The target is ribosome maturation factor RimP from Corynebacterium: MAFPSEQTLKNFLEPLVAERGLDVEQIKTTKAGKKSQVAIRLDGDVRPNSDVLEEMSRTIGDAFDAAEEAGELNFGAGYTLEISTPGVDLPLSEPRHFRRNRGRKIKSSQGEFRIGALSDDEVNVIVVTSARDIAKVQVQRLENLVGSVVEIEFAPAPVVEQDIVELSFEAAKELEAED

The starting binder is a nanobody, numbered sequentially along its chain: QVQLQESGGGLVAAGGSLRLSCAASGNIKRIYARGWYRQAPGKERELVASIMVNGNTDYADSVKGRFTISRDNAKNTVYLAMASLKPEDTAVYYCAAQRKLLLSRFTENLGDVDYWGQGTQVTVSS

All structures and outcomes here are computed, and none has been confirmed by experiment.

The first variant changes N to S at position 54 and N to R at position 56, both in CDR2. N54 hydrogen-bonds to target D163 and E166, which N56 only grazes. The variant scores above the starting design and becomes the parent. S54 keeps the bond to D163, while R56 forms a salt bridge with it and rests against target V159. A positive charge probably suits this acidic patch.

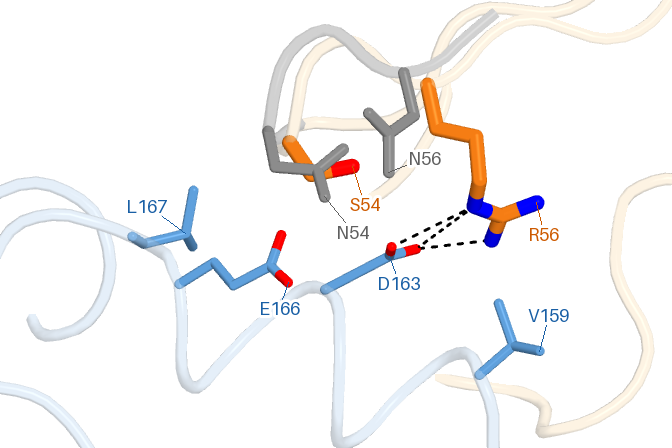
Substitutions at binder positions 54 and 56 near target V159, D163 and E166, with old side chains gray, new ones orange and target residues blue. In every panel, a dashed line is a polar contact in that particular model; only those that persist from model to model count as bonds in the text.

Next come Y to L at position 32, S to F at 54, R to F at 56 and L to Y at 101. The first three old residues make polar contacts with target D163, and L101 lies against target A135, V160 and I164. This variant scores far below the parent. It has no reliable pose, plausibly because three partners of D163 become hydrophobic at once.

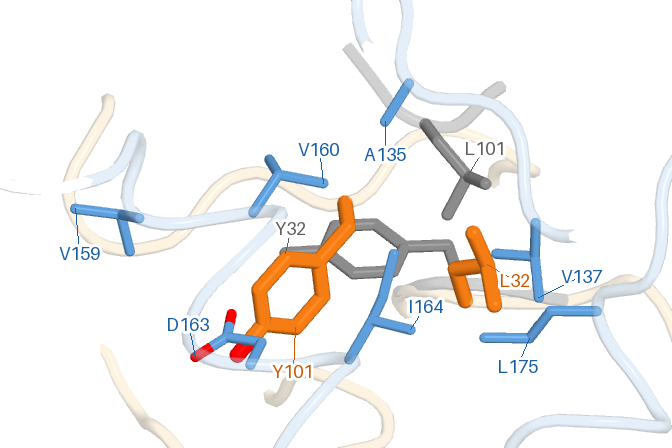
L to Y at 101 and Y to L at 32, overlaid on the parent's pose near target A135, V160 and D163.

In CDR1, a variant changes K to R at position 29 and Y to F at 32. K29 brushes target E174, while Y32 contacts V160 and hydrogen-bonds to D163. The result is expected to be a weaker binder. Phenylalanine lacks the hydroxyl for that bond, but the pose is too uncertain to blame either substitution.

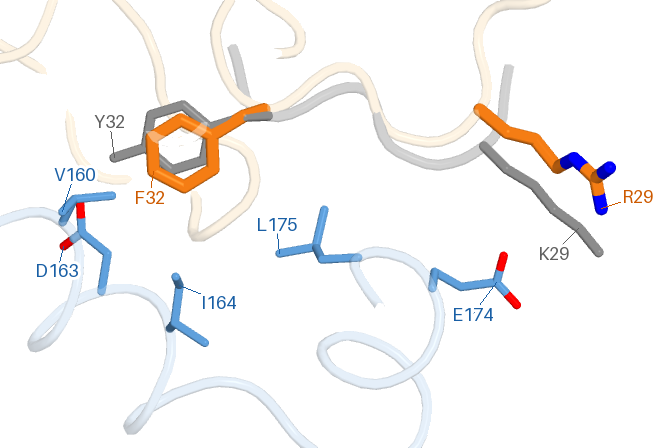
Y to F at 32 and K to R at 29, near target V160, D163 and E174.

S to R at position 54 and R to M at 56 replace a hydrogen bond and a salt bridge to target D163. The pair scores below the parent. R54 lies along target D163, E166 and L167 without a salt bridge, and M56 retains only the V159 contact. The charge seems more useful at 56.

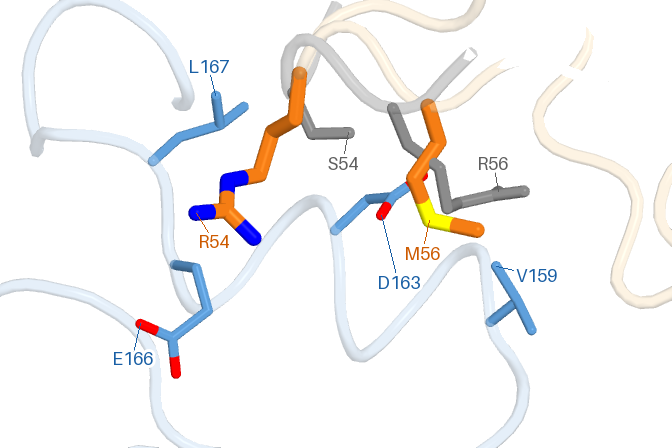
S to R at 54 and R to M at 56, near target V159, D163, E166 and L167.

Another variant combines S to R at position 54 with L to G at 101, L to V at 103 and R to E at 105. S54 bonds to target D163, the two CDR3 leucines pair backbones with target A135 and D133, and R105 has no stable contact. It is expected to be a much weaker binder. No dependable pose emerges; shrinking both leucines may remove the packing that supports the backbone pairing.

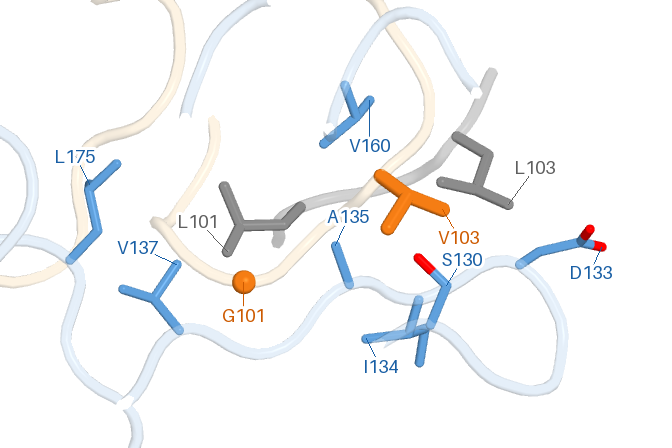
L to V at 103 and L to G at 101, overlaid on the parent's pose near target D133, A135 and V160.

R to Y at position 30 comes with V to F at 53 and L to K at 103. R30 contacts target residues 174 to 176 and forms a salt bridge with E178, V53 touches L167, and L103 touches D133 and P158. The variant scores far below the parent. Its placement is unresolved, though added bulk or a charge in a packing position could be responsible.

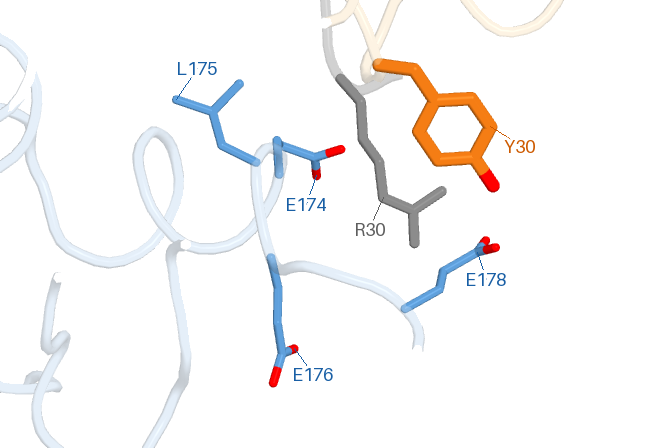
R to Y at 30, overlaid on the parent's pose near target E174, L175 and E178.

The next substitutions are K to R at position 29, R to G at 30, R to M at 34 and R to K at 99. K29 skims target E174, R30 pairs with E178, and the other two make no lasting contact. This variant is expected to be a stronger binder, and all four carry forward. R29 forms salt bridges with target E174 and E178 and bonds to the K173 backbone, while G30 keeps a backbone bond to E174. Removing the neighboring arginine may let R29 reach the acidic tail.

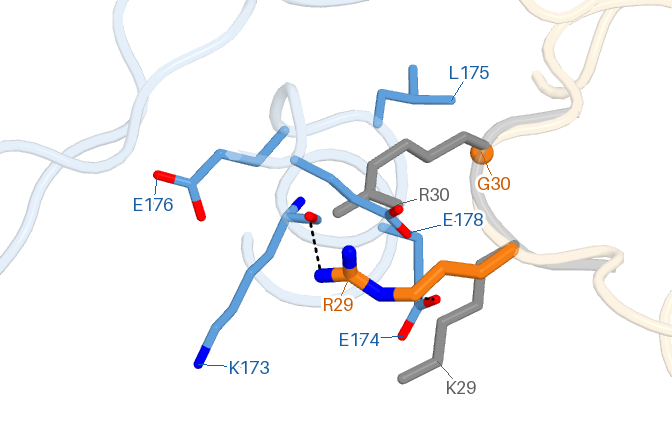
R to G at 30 and K to R at 29, near target K173, E174 and E178.

G to Y at position 30 is paired with L to K at 102. G30 bonds to the target's E174 backbone, and L102 lightly touches D133, I134 and V160. The pair scores far below the parent. Y30 presses against target E174 and L175, the backbone bond disappears, and R29 loses contacts with K173 and E174. The ring may crowd CDR1, although K102 could contribute.

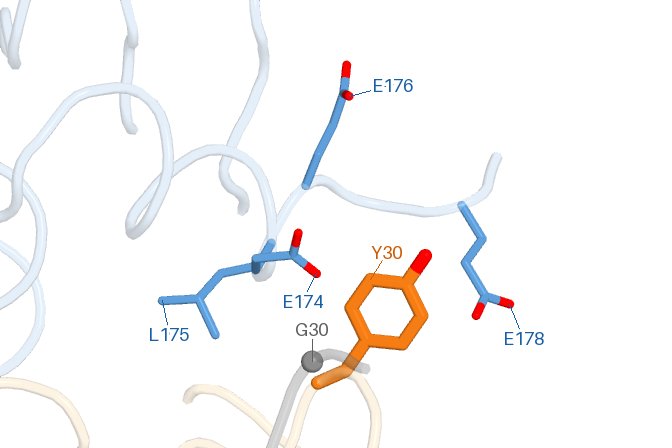
G to Y at 30, near target E174 and L175.

A variant changes M to V at position 52, which hardly reaches target D163, and F to P at 106, which has no consistent contact. It scores above the parent and replaces it. Neither residue gains a contact, but binder S104 now hydrogen-bonds to target D133. The benefit may be indirect, perhaps through proline shaping CDR3.

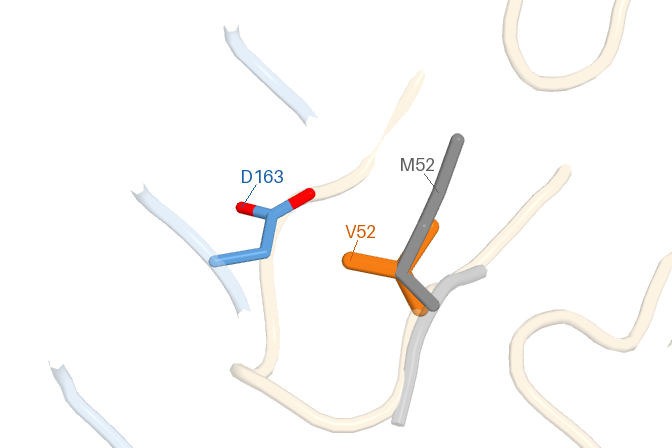
M to V at 52, near target D163.

Next are Y to L at position 32, R to Y at 56 and L to K at 103. Y32 and R56 engage target D163, and L103 is nestled among residues including I134, P158 and V160. A much weaker binder is expected. The nanobody adopts a different pose, with L32 at target E174, Y56 at I134 and K103 at E178, suggesting that the old residues together anchor its orientation.

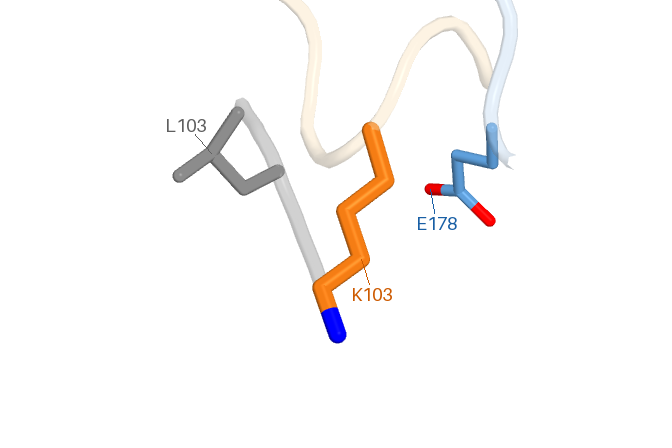
L to K at 103 near target E178, with the parent overlaid on the new pose.

Another set is A to V at position 33, S to G at 104, T to M at 107 and G to A at 111. Only S104 has a steady partner, target D133. The variant scores about level with the parent, which stays. None of the new residues holds a contact, so the serine's bonds appear dispensable.

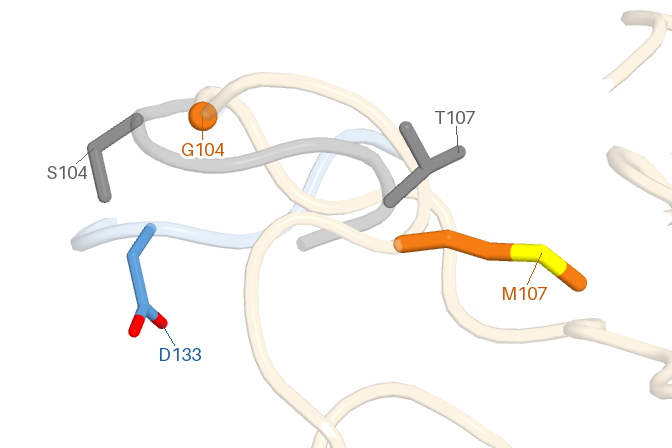
S to G at 104 and T to M at 107, with target D133.

G to R at position 30 joins Y to F at 32, V to T at 52 and S to G at 104. G30, Y32 and S104 bond to target E174, D163 and D133 respectively, and V52 grazes D163. This scores far below the parent. R30 gains a salt bridge to target E178 and T52 a bond to D163, but the three old sets of bonds vanish, as do those from R29 to the target backbone. The adjacent arginines may compete.

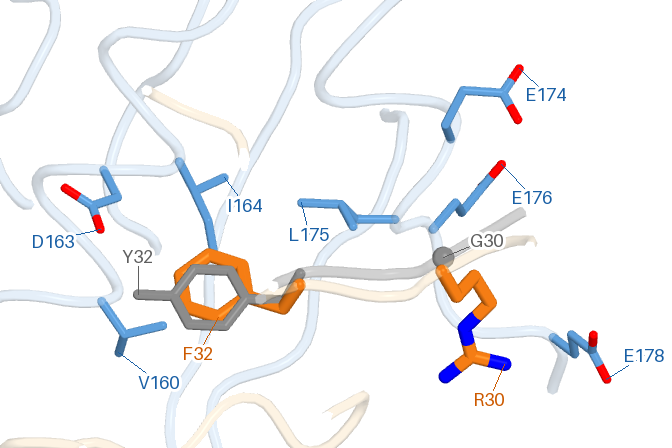
Y to F at 32 and G to R at 30, near target D163, E174 and E178.

Y to F at position 32 and S to G at 104 recur with G to A at 111 and V to I at 113. Y32 and S104 bond to target D163 and D133; the others lack stable contacts. Predicted binding is about unchanged, and the parent is kept. F32 lies against target V160, D163 and L175, so the ring may matter more than the hydroxyl. This points to position 30 or 52 in the preceding loss.

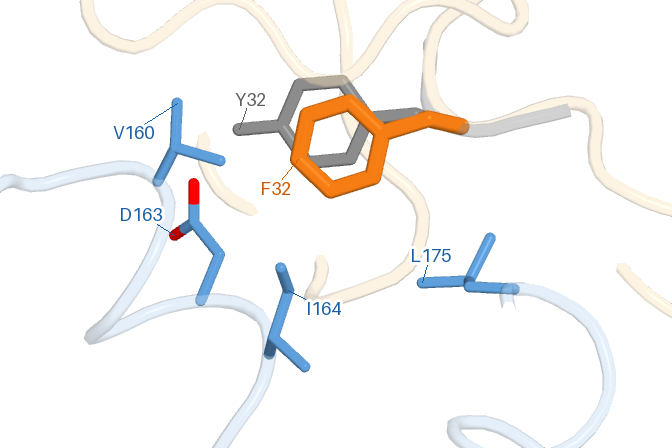
Y to F at 32, near target V160, D163 and L175.

S to T at position 54 and L to P at 102 alter a hydrogen-bond partner of target D163 and a residue that skirts I134. The variant scores much like the parent and is not adopted. T54 trades the bond for packing against target D163, E166 and L167, perhaps an even exchange, while P102 remains peripheral.

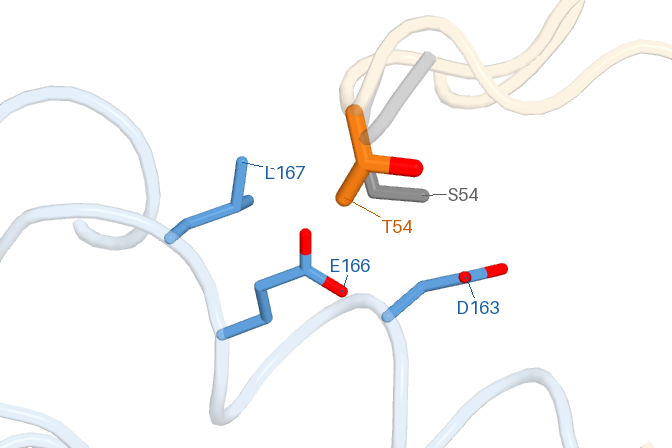
S to T at 54, near target D163, E166 and L167.

A further variant changes G to T at position 30, T to L at 107 and L to E at 110. Only G30 has a regular contact, its backbone bond to target E174. The variant is expected to be a stronger binder and becomes the parent. T30 still bonds to E174 through its backbone and now also packs against it. A compact side chain may fit well here, though L107 and E110 could help without touching the target.

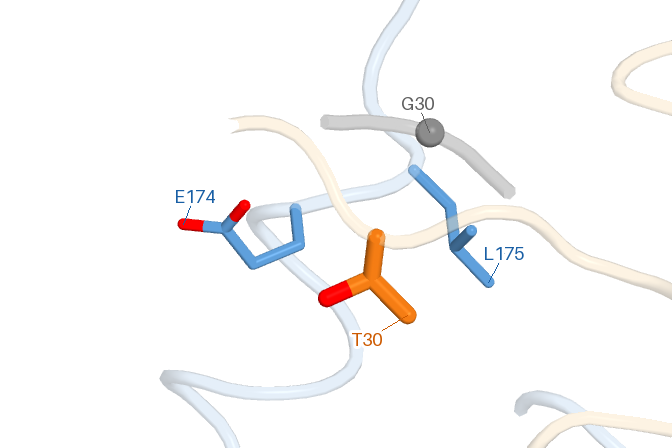
G to T at 30, near target E174 and L175.

This is the best design overall, scoring far above the start with a confidently predicted interface: QVQLQESGGGLVAAGGSLRLSCAASGNIRTIYAMGWYRQAPGKERELVASIVVSGRTDYADSVKGRFTISRDNAKNTVYLAMASLKPEDTAVYYCAAQKKLLLSRPLENEGDVDYWGQGTQVTVSS

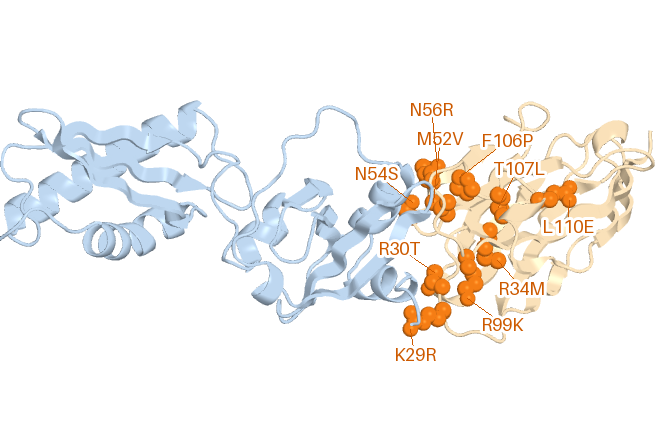
The final complex, with the target pale blue, the binder pale orange and side chains that differ from the start as orange spheres.

The predictions favor a binder that holds three parts of RimP. At the helix around target D163, they favor an aromatic ring at binder position 32, a small polar residue at 54 and arginine at 56, with V53 against target L167. At the acidic tail, they favor arginine at 29 reaching target E178, beside glycine or threonine at 30 bonding to E174. Along target D133 to A135, they favor leucines at 101 and 103, which combine backbone hydrogen bonds with hydrophobic packing. Proline at 106 accompanies a gain, while position 104 tolerates glycine.

The predictions argue against tyrosine at 30, arginines at both 29 and 30, losing the charge at 56, and replacing either anchoring leucine, particularly with lysine at 103. Every variant changes several residues, so these preferences are inferred from combinations.